Scientist: The target is an acyl-CoA thioester hydrolase from Alphaproteobacteria: MPHIHSLRVYYEDTDMAGIVYYANYLKFIERGRSEWVRDLGVDQNALKDEQGIVFAVRRVEADYLAPARLDDLLDVETRLVQVKGASFVMEQRVMRGERVLFAARVVVATMTTDGRPARIPAYIRARM

The starting binder is a nanobody: EVQLVESGGGLVQAGGSLRLSCVASGITNGLKYMAWYRQPPGNERDWVATIVKEQTFYADSVKGRFTVSRDNAKNTLYLQMNSLEPEDTATYYCWDGGSEIWGQGTLVTVSS

Computed backbone of the complex, before any changes:
């Protein structure tokens, strides 16, 4: 079942033409991933502070399909599509109703804070 | 299909230098997330260095002595090892973070 995080487009998200500036879609999907992780019961601050592990985006492949505008209500859909030992892949969409405005494939690596590749902790993997 | 082949290992005197190579095939995104590990005789595999995008990271035991780099035109990851010590003796492996595939390893022996 895909995870949904909803948001409203505010003035700060838009350019002079009144549409969402393209780079801000990456911020919207970051919020979606953060809420997805939270809903797994994972506290990223505790993961970092207690286990020395962080999630880092390694790759984003994106399609910009249609504009979003001031005051639009958007849904960020997040789906886990692959889990490896030290990384996982998500497909994310930003939607207005049923219309897909932005679609991305995101590869997330697990790493220690000093840059060592790390395995996904077993308790997290079990909740995925 | 990703394949990684390490080379450049051998016998070297303490204080010497050696450059390891890891030739990668089947990598579609370049050498953007790669690491070196080593396995000392009779011990577990230890992390040595990571290259991710434009950043490099090193285990404390090798900082200042080892340098990881890449040549994307040759699909090759390098490990320059200077000021080698006997405790650097190990089989060295490269690892691709995208595929999580290992190379076959190359043996480095540092004699006193």
């Amino acid at each position: 079942m895909p995870h949904i995080h909803s948001l409203r487009v505010y003035y700060e998200d838009t350019d002079m033409a009144g549409i969402v500036y393209y780079a801000n879609y990456l911020k919207f999907i970051e919020r979606g991933r953060s809420e997805w992780v939270r809903d797994l019961g994972v506290d990223q601050n505790a993961l970092k502070d207690e286990q020395g592990i962080v999630f880092a985006v390694r790759r984003v492949e994106a399609d910009y399909l249609a504009p979003a505008r001031l005051d639009d209500l958007l849904d960020v859909e997040t789906r886990l599509v692959q889990v490896k030992g030290a990384s996982f892949v998500m497909e994310q969409r930003v939607m207005r109703g049923e219309r897909v405005l932005f679609a991305a494939r995101v590869v997330v690596a697990t790493m220690t804070t000093d840059g060592r590749p790390a395995r996904i902790p077993a308790y997290i993997r079990a909740r995925m | 299909e990703v394949q990684l082949v390490e080379s450049g290992g051998g016998l070297v005197q303490a204080g010497g230098s050696l450059r390891l190579s890891c030739v990668a095939s089947g990598i579609t995104n370049g050498l953007k997330y790669m690491a070196w590990y080593r396995q000392p005789p009779g011990n577990e595999r230890d992390w040595v260095a990571t290259i991710v995008k434009e950043q490099t990271f090193y285990a404390d035991s090798v900082k200042g002595r080892f340098t990881v780099s890449r040549d994307n035109a040759k699909n090759t990851l390098y490990l320059q090892m200077n000021s080698l010590e006997p405790e650097d003796t190990a089989t060295y492996y490269c690892w691709d973070g995208g595929s999580e595939i290992w190379g076959q390893g190359t043996l480095v022996t540092v004699s006193s």

Where do they meet?

Colleague: The site spans the target's strand residues A56 to R59, S87 and A109 to M111, and its loop segments K84 to A86 and D114 to P117. Numbering is sequential along each chain, with no antibody scheme. All structures and outcomes here are computed, and none is measured.

Scientist: Each round is compared with the best design so far, the incumbent. What does V52F in the nanobody's CDR2 do?

Colleague: It brings a large predicted gain. V52 only grazes the target's M111, whereas F52 packs against A56, R58 and M111. The larger ring probably covers nonpolar surface that valine cannot reach, including the stem of the arginine. This design becomes the incumbent.

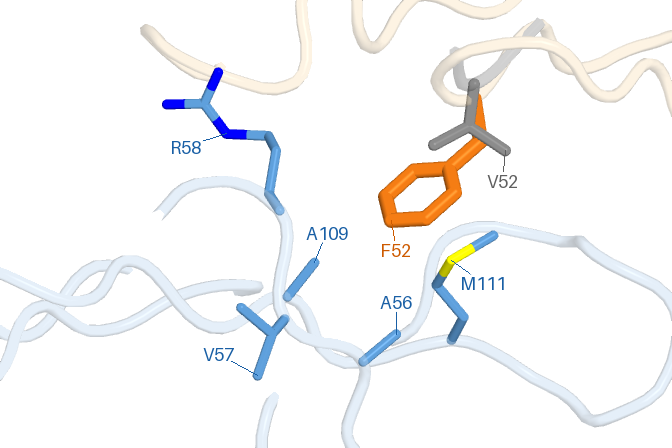
V52F, with the old side chain gray, the new one orange, and target residues A56, V57, R58, A109 and M111 blue. The close-ups each come from a single predicted structure, whose polar contacts are dashed; the text counts only contacts that most of the models share.

Scientist: And G98R, in CDR3?

Colleague: The predicted effect is strongly negative. The backbone hydrogen bond to the target's K84 survives, but the new arginine lies against the target's R58. Repulsion between the positive charges is a likely cause, and G98 stays.

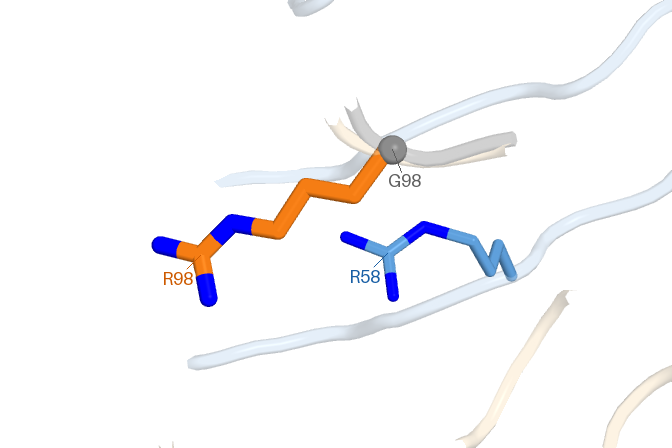
G98R beside the target's R58.

Scientist: What about T50D in CDR2 together with W95Y in CDR3?

Colleague: Predicted binding is greatly reduced, so neither is kept. In the incumbent, T50 hydrogen-bonds to the backbone of the target's G115, and W95 rests on its P117. The variant cannot be placed reliably, so its contacts are unknown, and the pairing hides each edit's share.

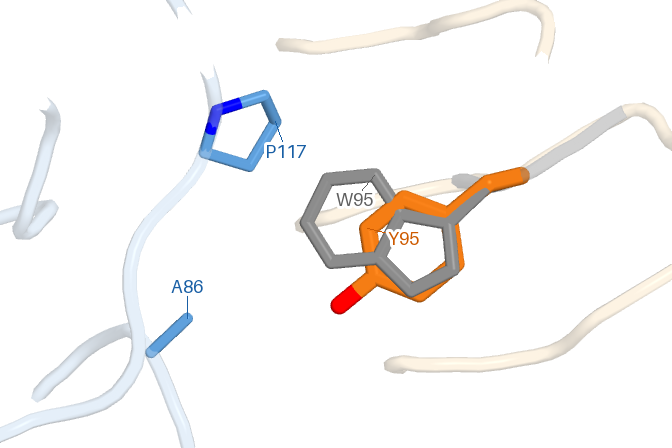
W95Y near target residues A86 and P117, with the variant overlaid on the earlier design's pose.

Scientist: How does F52K fare?

Colleague: It is computed to be highly unfavorable. The ring that covers the target's A56, R58 and M111 is gone, and no dependable pose emerges. Lysine presumably suits a nonpolar patch beside an arginine poorly. F52 stays.

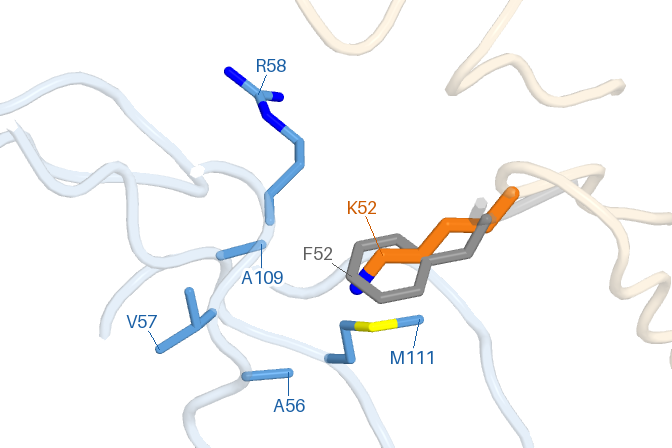
F52K with target residues A56, V57, R58, A109 and M111.

Scientist: What happens with F57D, also in CDR2?

Colleague: That is a predicted loss, and F57 is retained. Both side chains lie against the target's D114 and G115, so the contacts alone don't explain it. Aspartate may bury less surface or be repelled by D114.

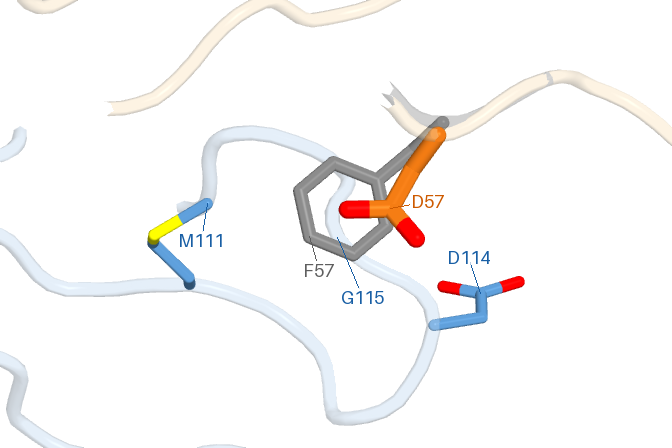
F57D with target residues M111, D114 and G115.

Scientist: And T50K on its own?

Colleague: It is predicted to impair binding severely, and is dropped. The threonine that bonds to the backbone of the target's G115 is replaced, and the variant has no trustworthy placement. A long, charged side chain may not fit so close to that loop.

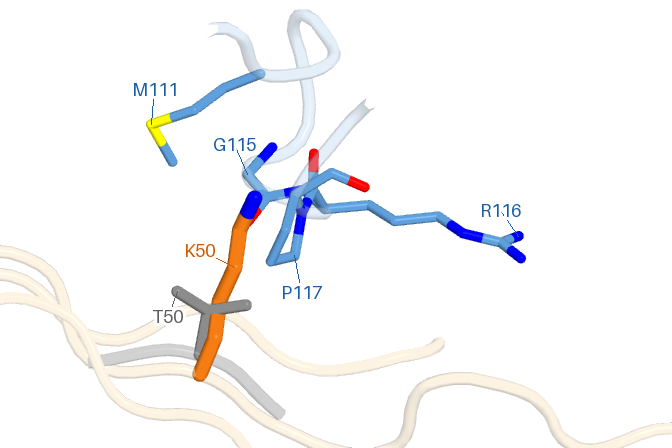
T50K overlaid on the earlier design's pose, with target residues M111, G115, R116 and P117.

Scientist: What does Y33W do in CDR1?

Colleague: Predicted binding is improved. Tryptophan keeps tyrosine's contacts with the target's R58, A109, M111 and P117 and also reaches A86, suggesting that the broader ring fills this surface better. Elsewhere, the binder's N29 gains a hydrogen bond to target R59, and its F57 meets target M111. Y33W joins V52F in the incumbent.

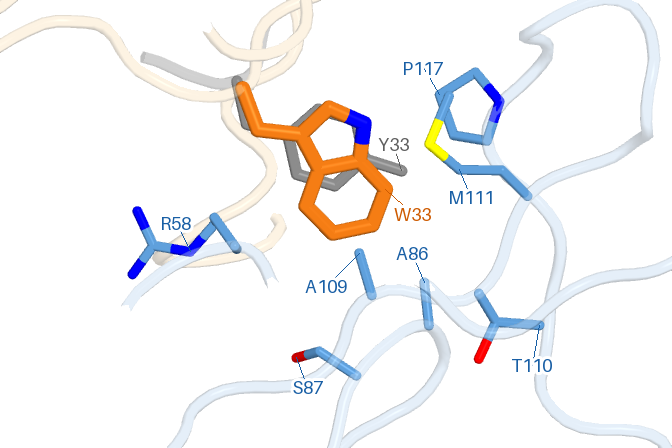
Y33W among target residues R58, A86, S87, A109, T110, M111 and P117.

Scientist: How about G98W with E100N, both in CDR3?

Colleague: Together they give a large predicted loss and are discarded. In the incumbent, G98 bonds through its backbone to the target's K84, while E100 hydrogen-bonds to the target backbone at G85, A86 and S87, and to the S87 side chain. The variant's pose is too uncertain to interpret. Added bulk, loss of the carboxylate, or both could be responsible.

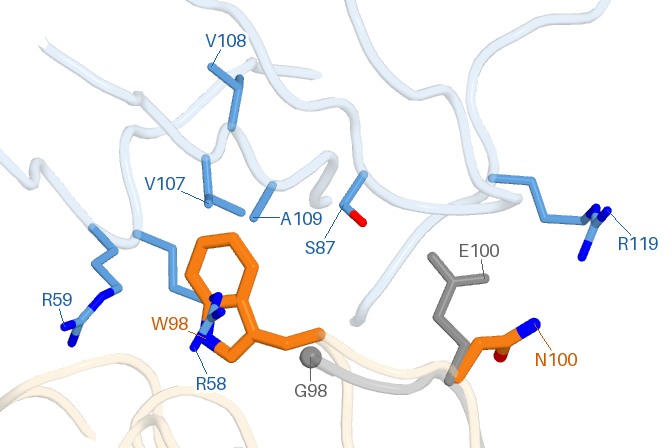
G98W and E100N overlaid on the earlier design's pose, with target residues including R58, R59, S87 and A109.

Scientist: And K53Y in CDR2 with E100S?

Colleague: The pair is computed to be very unfavorable, so the incumbent stands. Y53 still packs against the target's R58, with its hydrogen bond moving from the backbone of V57 to that of R58. S100 merely brushes the target's G85 and A86, making none of glutamate's hydrogen bonds. The binder's A35 and F57 also lose contact with target P117 and M111, respectively. Serine looks too short for this loop, although the round doesn't isolate it.

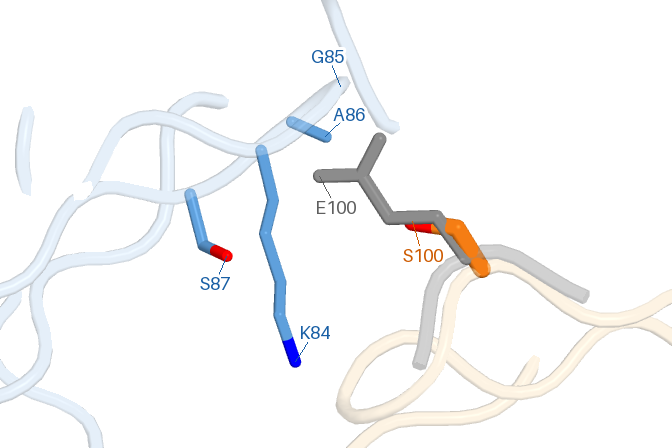
E100S with target residues K84, G85, A86 and S87.

Scientist: What comes of T50S?

Colleague: Predicted binding is essentially unchanged. Serine keeps the hydrogen bond to the backbone of the target's G115, though the binder's F57 leaves target M111. Set beside the lysine and aspartate variants, this suggests that a small hydroxyl side chain suits the position. The incumbent keeps T50.

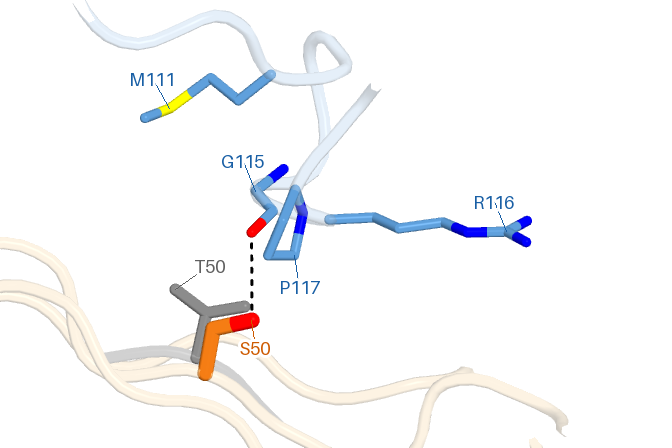
T50S with target residues M111, G115, R116 and P117.

Scientist: And S99A, in CDR3?

Colleague: The predicted effect is neutral. Either residue only skims the target's K84, so the hydroxyl seems to contribute little. S99 remains.

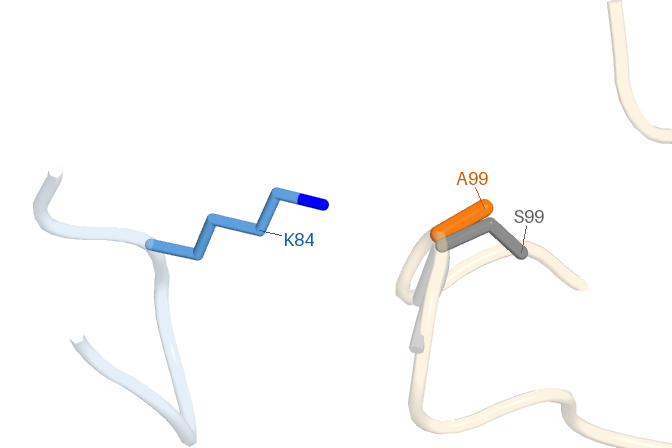
S99A beside the target's K84.

Scientist: What about N29G and K32D together in CDR1?

Colleague: They are predicted to improve binding. K32 hardly meets the target's R58, but D32 packs against it and forms a salt bridge. G29 gives up asparagine's packing and hydrogen bond with target R59, and the binder's E100 loses its bond to the side chain of target S87. Replacing a like charge with an opposite one plausibly outweighs those losses, but neither edit is tested alone. Both enter the incumbent.

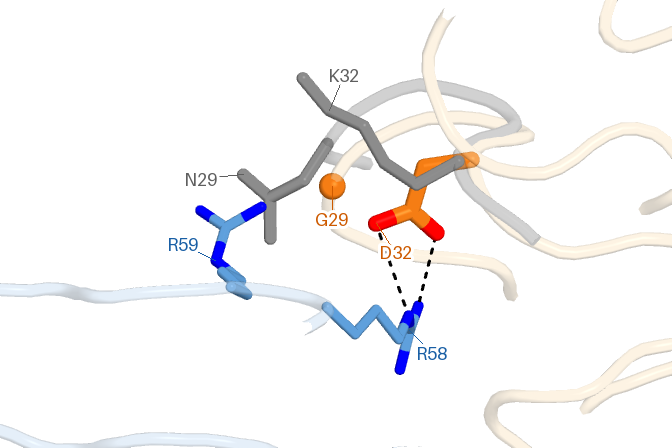
N29G and K32D with target residues R58 and R59.

Scientist: How do G97N and E100V fare in CDR3?

Colleague: Predicted binding is sharply reduced, and neither carries forward. N97 gains a hydrogen bond to the target's S87, which glycine scarcely reaches. However, V100 makes no stable contact, and the binder's G98 loses its bond to target K84. Valine's side chain cannot accept hydrogen bonds from the loop backbone as glutamate's does, which probably costs more than the new bond supplies.

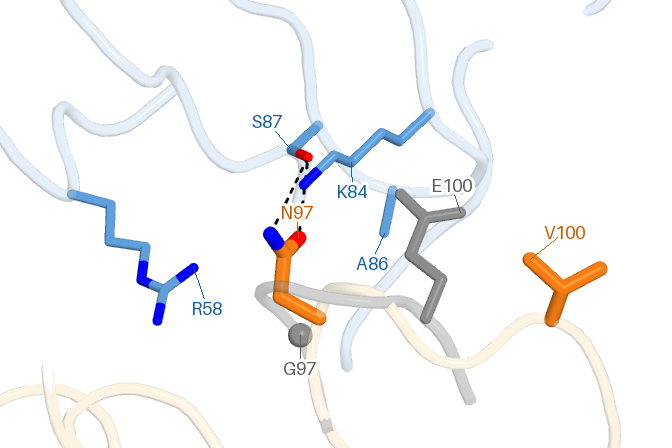
G97N and E100V with target residues R58, K84, A86 and S87, the old binder overlaid on the new pose.

Scientist: What does G29S do?

Colleague: It makes no appreciable predicted difference. Serine adds a hydrogen bond to the target's R58, where glycine only grazes R59. Such a bond may simply replace one to water. G29 stays.

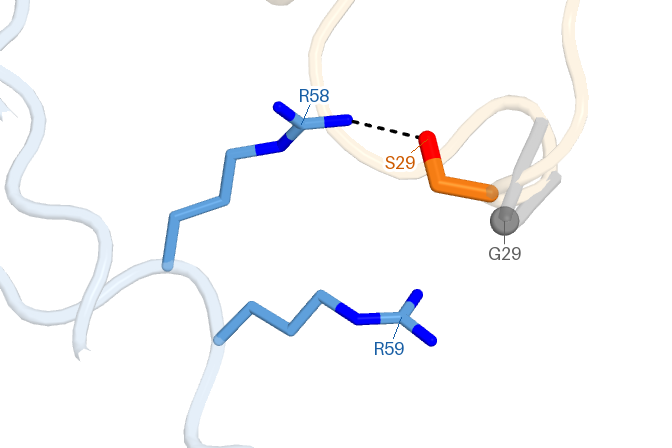
G29S with target residues R58 and R59.

Scientist: And A35F, in CDR1?

Colleague: That gives a large predicted loss. Alanine sits against the target's P117, and phenylalanine touches R116 as well. But the binder's W33 loses target P117, and its framework W47 loses target D114 and G115. The ring seems to wedge that loop away from the neighboring side chains, and A35 is retained.

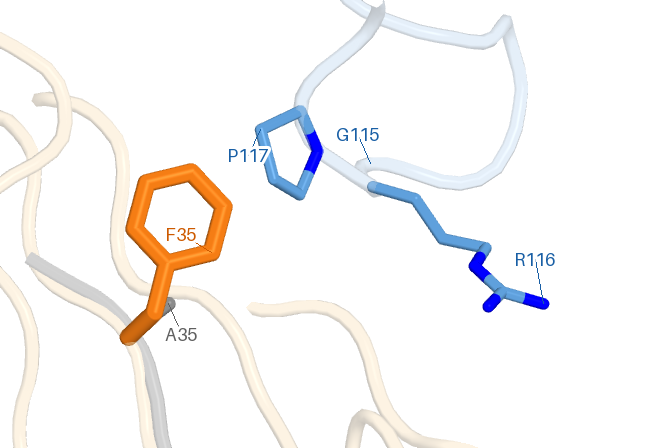
A35F with target residues G115, R116 and P117.

Scientist: What about G29W?

Colleague: Predicted binding is about the same, so G29 remains. Tryptophan packs against the target's R59, which glycine hardly reaches, but extra contact here appears to matter little.

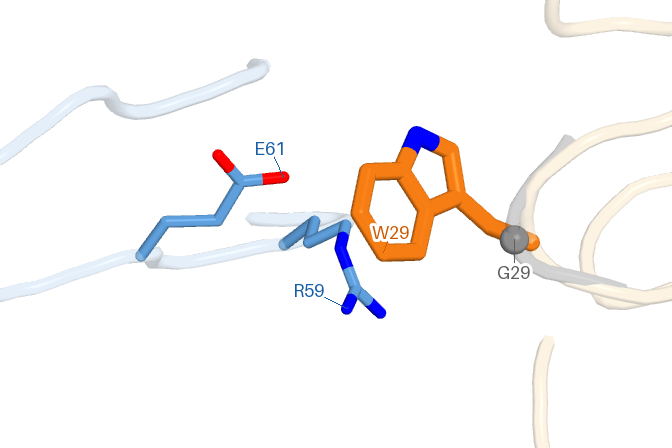
G29W with target residues R59 and E61.

Scientist: Which design is best overall?

Colleague: The one carrying N29G, K32D, Y33W and V52F: EVQLVESGGGLVQAGGSLRLSCVASGITGGLDWMAWYRQPPGNERDWVATIFKEQTFYADSVKGRFTVSRDNAKNTLYLQMNSLEPEDTATYYCWDGGSEIWGQGTLVTVSS

Its predicted binding is far better than the starting design's, and its interface is modelled with confidence.

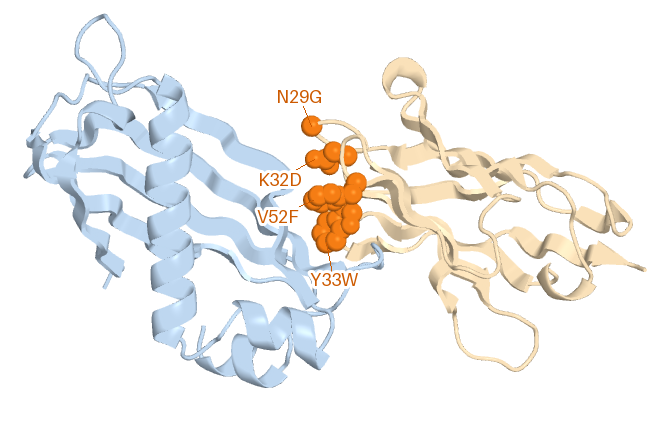
The final complex, with the target pale blue, the binder pale orange and the side chains that differ from the start as orange spheres.

Scientist: So what does this target want from a binder?

Colleague: The predictions favor large aromatics at binder positions 33 and 52, covering the target's R58, A109 and M111. They also favor partners for the backbone of the target's loops: a small hydroxyl side chain at binder position 50 for G115, and apparently glutamate at 100 for G85 to S87, although E100 is only ever replaced alongside another edit. An acid at binder position 32, facing target R58, looks helpful, with the same caveat. The binder's F57 is preferred to aspartate, and its W47 and W95 add packing that is not tested separately.

Binder positions 29 and 99 seem tolerant. The predictions argue against positive charge at 52 or 98, near the target's R58, against lysine at 50, and against bulk at 35, where a new contact comes at the expense of existing ones.